Methylenetetrahydrofolate reductase minibinder: eighteen variants, edit by edit

The target is methylenetetrahydrofolate reductase from a Gammaproteobacteria bacterium, possibly a single domain of it.

Target sequence: MQLATHLSQGTISDGSAIDTPKPLYPGAADDLYQHQKNPEAITALMAKIALGARFVQTQYCFDIDVIRGYSDLLLRHEKPDDLKVLIGLGPLKSAKQADWMRKNLWGVNISDAIVERLENSAKPAQTGIEICQELITQIMTLPGIDGVHLMGPECERAAAKIISAFR

Starting binder, 63 residues: MIKIKKPKKQIMLFKDGTFVVARIRRIIIYDDGDIEFELSIEIIFKAKPDEDEILKIIKDFDN

This is the structural model for those sequences.
Amino acid sequence: MQLATHLSQGTISDGSAIDTPKPLYPGAADDLYQHQKNPEAITALMAKIALGARFVQTQYCFDIDVIRGYSDLLLRHEKPDDLKVLIGLGPLKSAKQADWMRKNLWGVNISDAIVERLENSAKPAQTGIEICQELITQIMTLPGIDGVHLMGPECERAAAKIISAFR
Amino acid sequence: MIKIKKPKKQIMLFKDGTFVVARIRRIIIYDDGDIEFELSIEIIFKAKPDEDEILKIIKDFDN
Repeated sequence: MQLATHLSQGTISDGSAIDTPKPLYPGAADDLYQHQKNPEAITALMAKIALGARFVQTQYCFDIDVIRGYSDLLLRHEKPDDLKVLIGLGPLKSAKQADWMRKNLWGVNISDAIVERLENSAKPAQTGIEICQELITQIMTLPGIDGVHLMGPECERAAAKIISAFR
Repeated sequence: MIKIKKPKKQIMLFKDGTFVVARIRRIIIYDDGDIEFELSIEIIFKAKPDEDEILKIIKDFDN
């Protein structure tokens, strides 16, 4: 009963994730902004895909125009259908955190407009969730992009809010 | 080759509304800064859970 009760909680909708051996999937990180500066970066990425990468995960990107360019680039280079490309996002908690991230984390660019929006908000953590939801809505329309991966310290409840709104 | 001491939780949301919780089992950082990793897909969830169900799934993943 206890084992069946755990399984019935909807954690595993098809039953495969707990009761079967878990395969390992090779992946590659990719820096979206590198493609703007180095035209050879896409060739290097495609070589990793040819060698068996099944996932590509990017660093944080909060600029939809950069993501649109990435989508177009992947399509022009004939991204395989079975490769999963996930854009890195995370709930921003405050203007101070966003400013620290863009100054200290490699490859992270956050606009002055986003920092100002957080700074002018009465509820910055909620605003940070809304920024993610707005970006996800746009990202999910882009060909060649399969979804997002959500990152950040202690972000579980914020991630749950983001995911629950996106059905 | 550089090894990571602890697997990192990865929370992924796909276009069809599927969310996935995975672990990075290994990260390889090459001398030129290239990064490769291996994922273990641990949970695939396709139902329409509410926020509290999603939070429970994510938190129970940590133990």

Nothing here was measured in a lab: the structures and the effects on binding are all computed predictions.

1. Our calculations indicate that I to L at position 35 with L to F at position 39 is neutral toward complex formation with the target, so the starting design remains the incumbent. Both residues sit on strand 4. I35 pairs backbone to backbone with the target's A29 and packs against it; L35 only grazes that area. F39 keeps L39's backbone bond to the target's Y25 and its packing on F55, and adds packing on Y25. The gain and the loss may offset each other.

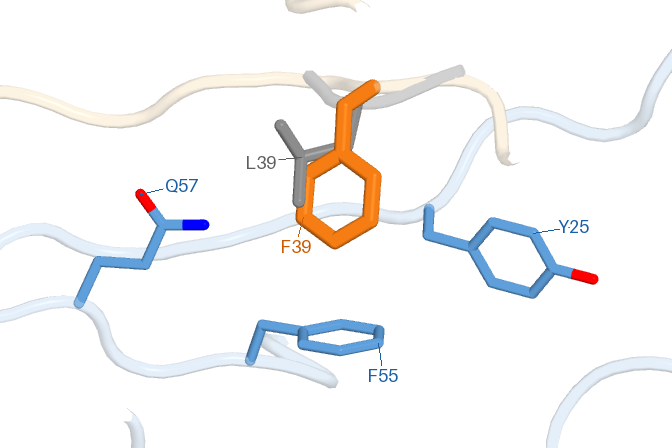
L to F at position 39, old side chain gray and new one orange, with the target's Y25, F55 and Q57 in blue. Only one of the repeated predictions is pictured each time, with dashes for its possible hydrogen bonds; the text follows the consensus of the predictions, so the two can differ.

2. Make four edits, M to Y at position 12, I to Q at 35, S to Y at 40 and I to K at 41; the binder is now predicted to bind the target more readily, and this variant becomes the incumbent. On strand 2, M12 packs on the target's F55, L86 and H149. Y12 keeps L86 and H149, trades F55 for L7 and Q57, and hydrogen-bonds to Q57. On strand 4, Q35 keeps the backbone bond to A29 without the packing, K41 gives up packing on Y25, and Y40 touches the target only lightly. Tyrosine's mix of ring and hydroxyl plausibly suits this mixed surface, though the four edits are not separated.

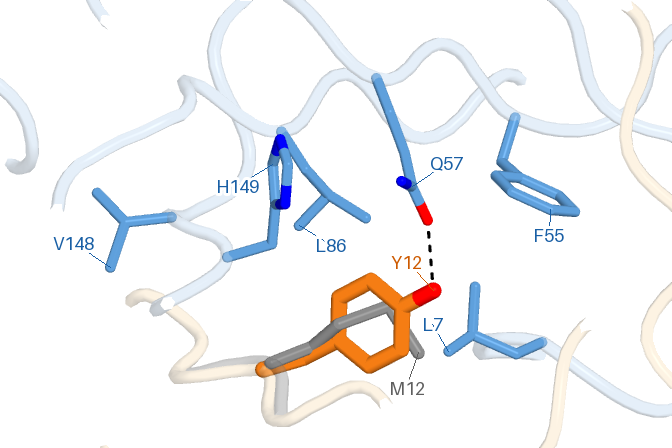
M to Y at position 12, with the target's L7, F55, Q57, L86, V148 and H149.

3. Our model suggests that E to L at position 36, K to E at 56 and D to K at 60 together hinder recognition of the target; the incumbent stays. E36, on strand 4, just brushes the target's G27, while L36 packs on A28. Positions 56 and 60, on the helix, have no steady contact in either version. Elsewhere Q10 gains a hydrogen bond to the target's Q57 and F37 loses its packing on F55. These contacts don't clearly explain the drop.

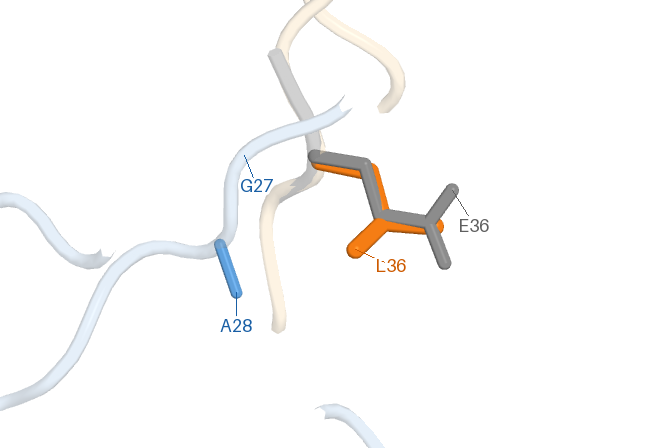
E to L at position 36, with the target's G27 and A28.

4. Our calculations indicate that F to V at position 45 plus D to K at position 62 favors complex formation with the target, and the pair is carried forward. F45, late in strand 4, packs on the target's G15; V45 has no steady contact. Position 62, in the tail, has none before or after. The pose shifts: Q10 gains a hydrogen bond to the target's Q57, while Y12 and F37 lose packing on Q57 and F55. D62 lies near the target's acidic E156 in the starting design, so reversing its charge may help, but that is only an inference.

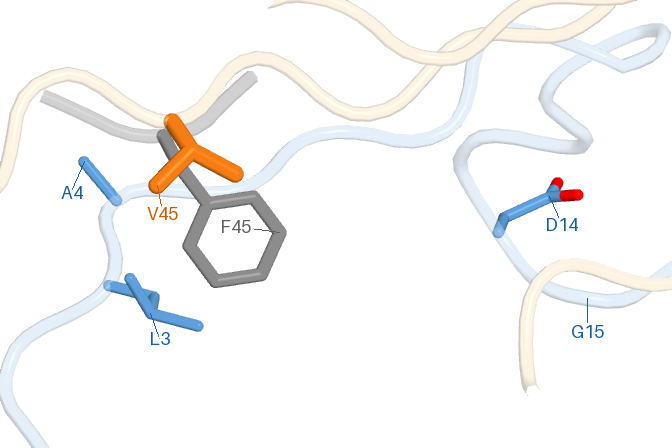
F to V at position 45, with the target's L3, A4, D14 and G15.

5. Change Q to M at position 10, I to P at 11 and F to Y at 37; the binder is now predicted to bind the target far less readily, and the incumbent stays. On strand 2, Q10 hydrogen-bonds to the target's Q57 and H149; M10 has only packing, on H149 and M151. P11 keeps the backbone bond to L150 but loses packing on L150 and A159. Y37, on strand 4, keeps F37's contacts and adds F55. Proline fits poorly in most strands, so P11 is a plausible culprit, though not an isolated one.

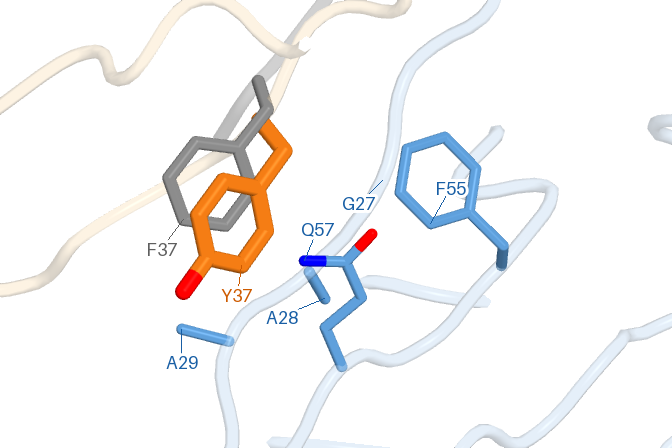
F to Y at position 37, with the target's G27, A28, A29, F55 and Q57.

6. Our model suggests that Q to R at position 10, K to Q at 15, D to S at 34 and Q to A at 35 together hinder recognition of the target, so the incumbent holds. R10 still packs on the target's H149 but loses both of Q10's hydrogen bonds. In the loop after strand 2, the K15 side chain bonds to the backbone of L142 and I145; Q15 reaches that of M140 and I145 instead. On strand 4, S34 replaces a salt bridge to the target's K48 with a hydrogen bond, and A35 pairs with A29. The loss at position 10 may weigh most.

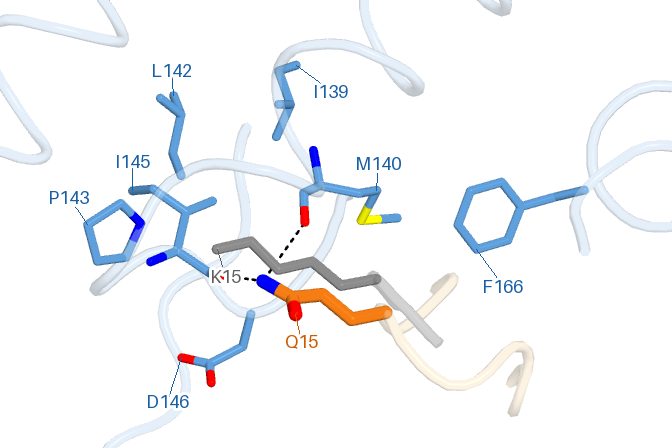
K to Q at position 15, with the target's I139, M140, L142, P143, I145, D146 and F166.

7. Our calculations indicate that Q to Y at position 10, I to V at 11, G to L at 17 and L to M at 55 together disfavor complex formation with the target; the incumbent stays. Y10 packs on the target's Q57, H149 and M151 but makes no hydrogen bond. V11 keeps its backbone bond to L150 and loses the packing there and on A159. L17, on strand 3, gains packing on F166 and R167, and M55, on the helix, adds A160. Added packing apparently doesn't repay the lost polar contacts.

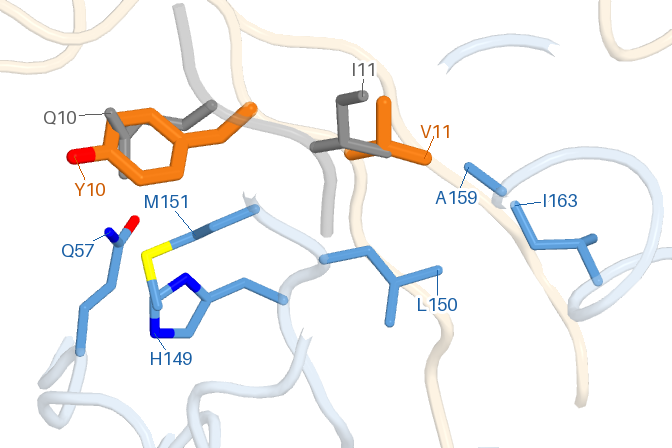
Q to Y at position 10 and I to V at position 11, with the target's Q57, H149, L150, M151, A159 and I163.

8. Put in F to Y at position 14, I to H at 44 and D to K at 60; the binder is now predicted to bind the target less readily, and the incumbent stays. On strand 2, Y14 packs on the same target residues as F14: K84, L86 and D146. H44, on strand 4, packs on T11 where I44 only grazes A4, T5 and H6. Position 60 touches nothing steadily. The added hydroxyl at 14 may sit poorly against this patch, but the contacts alone don't show it.

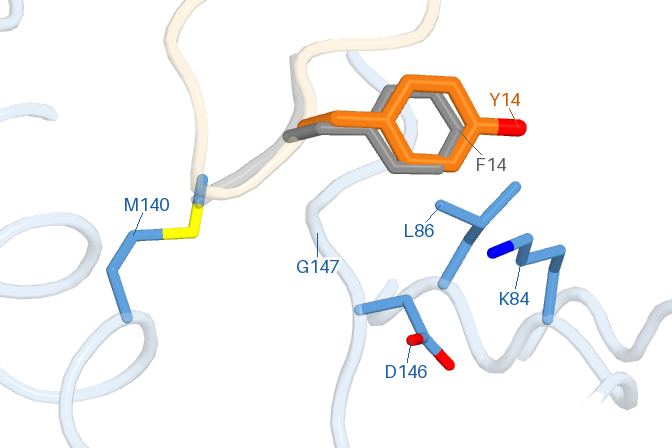
F to Y at position 14, with the target's K84, L86, M140, D146 and G147.

9. Our model suggests that Q to Y at position 10, F to L at 19 and E to D at 36 together hinder recognition of the target; no change of incumbent. Y10 packs on the target's Q57 but loses the hydrogen bonds to Q57 and H149. L19, on strand 3, merely brushes I163, where F19 packs. D36 gains a salt bridge to the target's K48, yet E51 on the helix loses its own to R157 and K161. The polar losses probably outweigh the one gain.

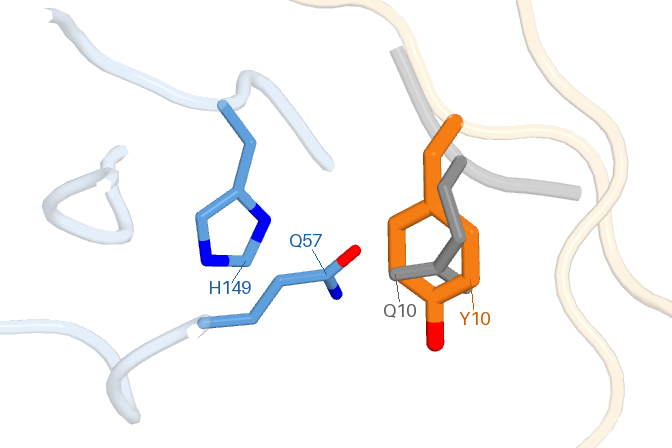
Q to Y at position 10, with the target's Q57 and H149.

10. Our calculations indicate that P to Y at position 49, D to Q at 50, E to N at 53 and I to M at 57 together are neutral toward complex formation with the target, so the incumbent stays. Positions 49 and 50, in the loop before the helix, touch the target's S164 and R167 only lightly in either version. Positions 53 and 57, on the helix, have no steady contact. With so little contact at these sites, a small effect is unsurprising.

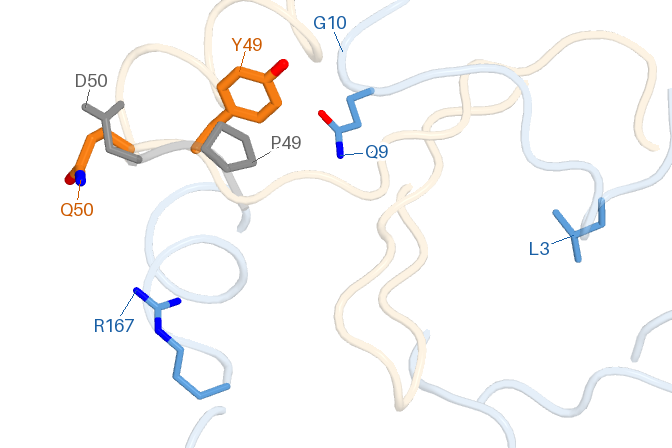
P to Y at position 49 and D to Q at position 50, with the target's L3, Q9, G10 and R167.

11. Swap L to P at position 13, F to L at 19, I to E at 44 and L to V at 55; the binder is now predicted to bind the target far less readily, and the incumbent stays. L13, on strand 2, packs on the target's M140, I163 and F166. P13 loses M140, adds V148 and keeps the backbone bond to V148. L19 and V55 hold their predecessors' contacts, while E44 loses I44's light ones. Q10 also drops its bond to Q57. Proline in the middle of a pairing strand is a likely, unproven cause.

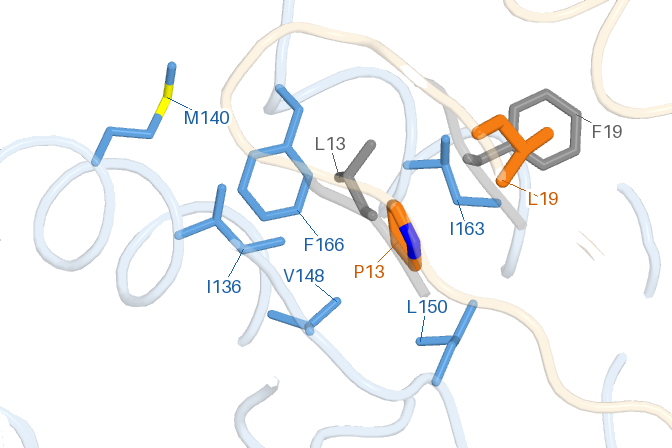
L to P at position 13 and F to L at position 19, with the target's I136, M140, V148, L150, I163 and F166.

12. Our model suggests that Q to R at position 10, F to M at 19 and N to S at 63 together hinder recognition of the target, leaving the incumbent in place. R10 only skims the target's Q57 and H149, without Q10's hydrogen bonds. M19 still packs on I163, and position 63, at the tail, has no steady contact. Y12 and F37 gain packing on Q57 and F55, but I11 loses L150. The lost bonds at position 10 are the likeliest reason.

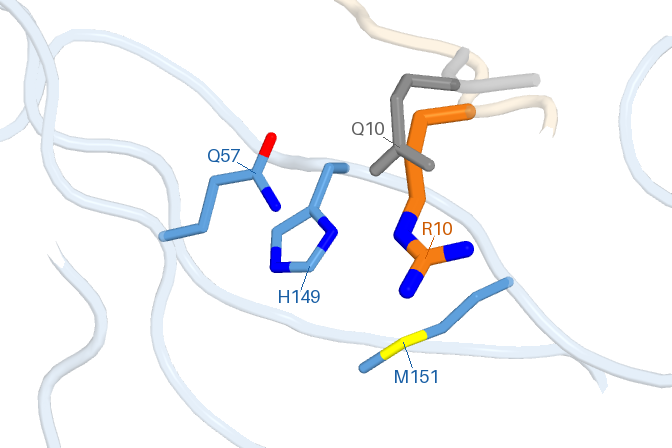
Q to R at position 10, with the target's Q57, H149 and M151.

13. Our calculations indicate that Q to V at position 10, L to I at 13, D to Q at 34 and E to W at 51 together strongly disfavor complex formation with the target; the incumbent stays. V10 has no steady contact. I13 keeps L13's contacts and adds the target's V148 and L150. Q34 barely meets K48. On the helix, W51 packs broadly but cannot form E51's salt bridges to the target's R157 and K161. Losing a negative charge beside two basic residues probably hurts.

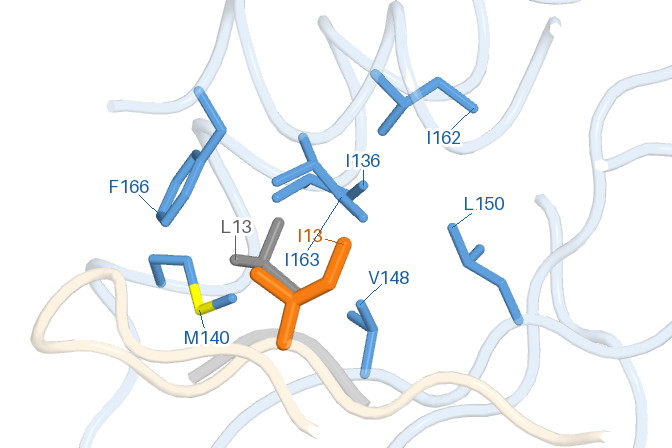
L to I at position 13, with the target's I136, M140, V148, L150, I162, I163 and F166.

14. Shorten E to D at positions 38 and 42; the binder is now predicted to bind the target less readily, and the incumbent stays. Both sit on strand 4. D38 still packs on the target's L24, but D42 loses E42's light touch on H6, L7 and S8. The pose shifts, and E51 loses its salt bridges to R157 and K161. The charge is unchanged, so the shorter reach may matter.

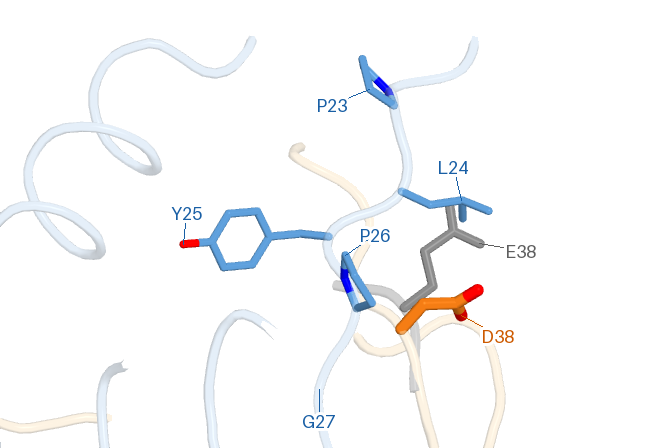
E to D at position 38, with the target's P23, L24, Y25, P26 and G27.

15. Our model suggests that Q to N at position 10, D to T at 34 and N to S at 63 together enhance recognition of the target, and this variant becomes the incumbent. N10 keeps the hydrogen bond to the target's Q57 and the packing on H149, losing only the bond to H149. T34 gives up D34's salt bridge and barely touches K48. S63 has no steady contact. On strand 4, F37 gains F55 and L39 gains a backbone bond to L24. Asparagine keeps glutamine's amide chemistry, which may be why position 10 tolerates it.

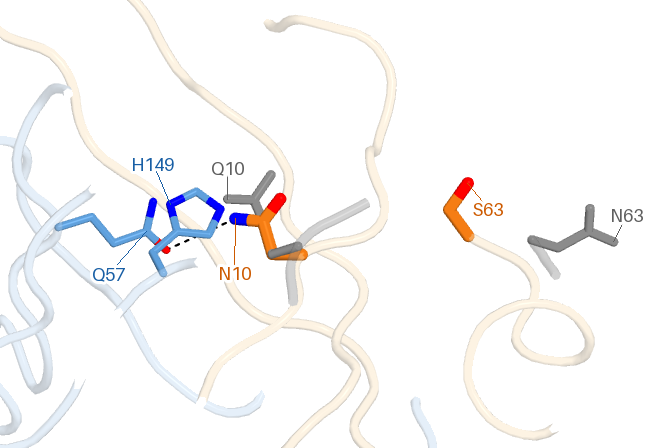
Q to N at position 10 and N to S at position 63, with the target's Q57 and H149.

16. Our calculations indicate that F to Y at position 14, L to F at 39 and I to E at 57 together strongly disfavor complex formation with the target; the incumbent stays. Y14 loses packing on the target's K84. F39 keeps Y25 and F55 but loses L24 and the backbone bonds to L24 and Y25. Position 57 has no steady contact. Q35 and F37 lose their backbone bonds too, so the loosened strand 4 pairing probably accounts for much of the drop.

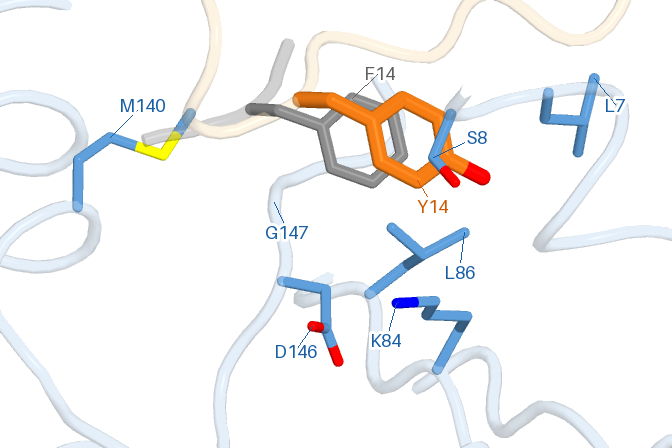
F to Y at position 14, with the target's L7, S8, K84, L86, M140, D146 and G147.

17. Introduce E to N at position 36, K to A at 41 and I to F at 57; the binder is now predicted to bind the target far less readily, and the incumbent stays. K41, on strand 4, packs on the target's acidic D14; A41 instead packs on F55 and pairs with Y25. N36 makes only light contact, and F57 none that is steady. L39 now pairs with G27, F37's former partner, as though the strand had slipped. Alanine cannot offer D14 a positive charge, which may contribute.

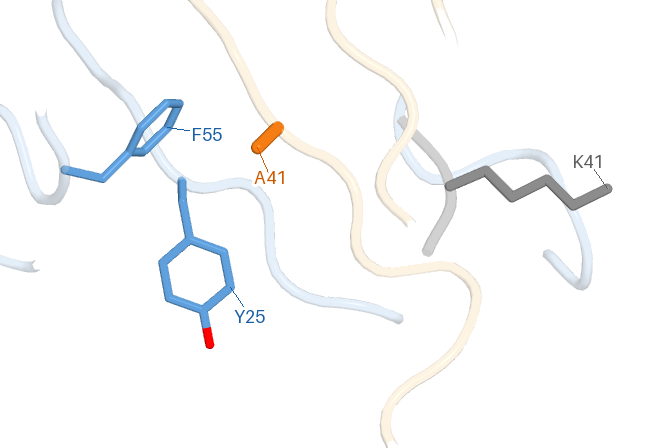
K to A at position 41, the old binder laid onto the new pose, with the target's Y25 and F55.

18. Our model suggests that Y to E at position 12, F to Y at 14, Q to V at 35 and K to E at 41 together strongly hinder recognition of the target, so the incumbent stands. E12 keeps only L86, losing the target's Q57 and H149. Y14 loses K84, V35 loses the backbone bond to A29, and E41 loses D14. Putting a negative charge near D14 and removing the ring at position 12 both look unfavorable.

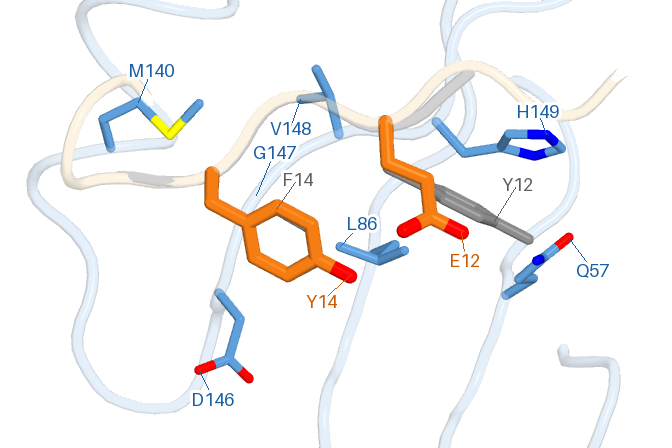
Y to E at position 12 and F to Y at position 14, with the target's Q57, L86, M140, D146, G147, V148 and H149.

The best design overall is the variant from trial 15, predicted to bind far better than the start.

Final binder: MIKIKKPKKNIYLFKDGTFVVARIRRIIIYDDGTQEFELYKEIIVKAKPDEDEILKIIKDFKS

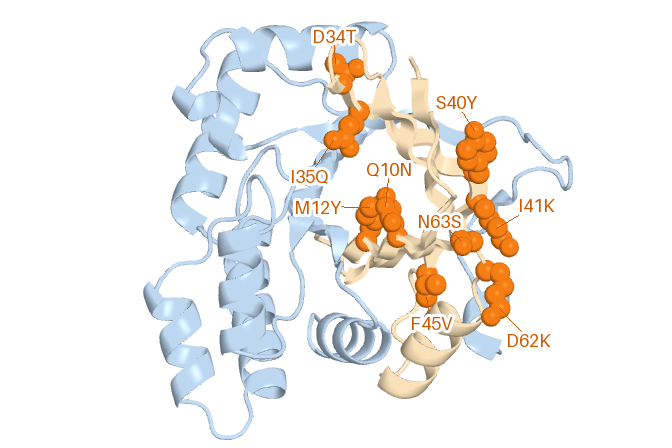
The whole final complex, target pale blue and binder pale orange, with the side chains that differ from the start as orange spheres.

What does this target want from a binder? The predictions favor two pairing strands and a helix with acidic residues. On strand 2, position 10 favors a small amide that bonds to the target's Q57; every variant with M, R, Y or V there fares worse. Position 12 suits tyrosine, position 13 a leucine for the greasy pocket around M140, I163 and F166, and position 14 phenylalanine, since tyrosine there appears only in losing variants. K15 fits the loop around L142 to D146.

On strand 4, positions 35, 37 and 39 matter largely for backbone pairing with A29, G27 and Y25, with F37 and L39 adding packing. A lysine at 41 suits D14. The salt bridge from position 34 to K48 seems dispensable. On the helix, E51 and D52 face the basic R157, while I54 and L55 supply packing; D52 and I54 were never varied, so their value rests on contacts alone.

Avoid proline in strand 2, loss of the negative charge at 51, and edits that disturb strand 4's pairing. Most edits came in groups, so these are leanings, not isolated effects.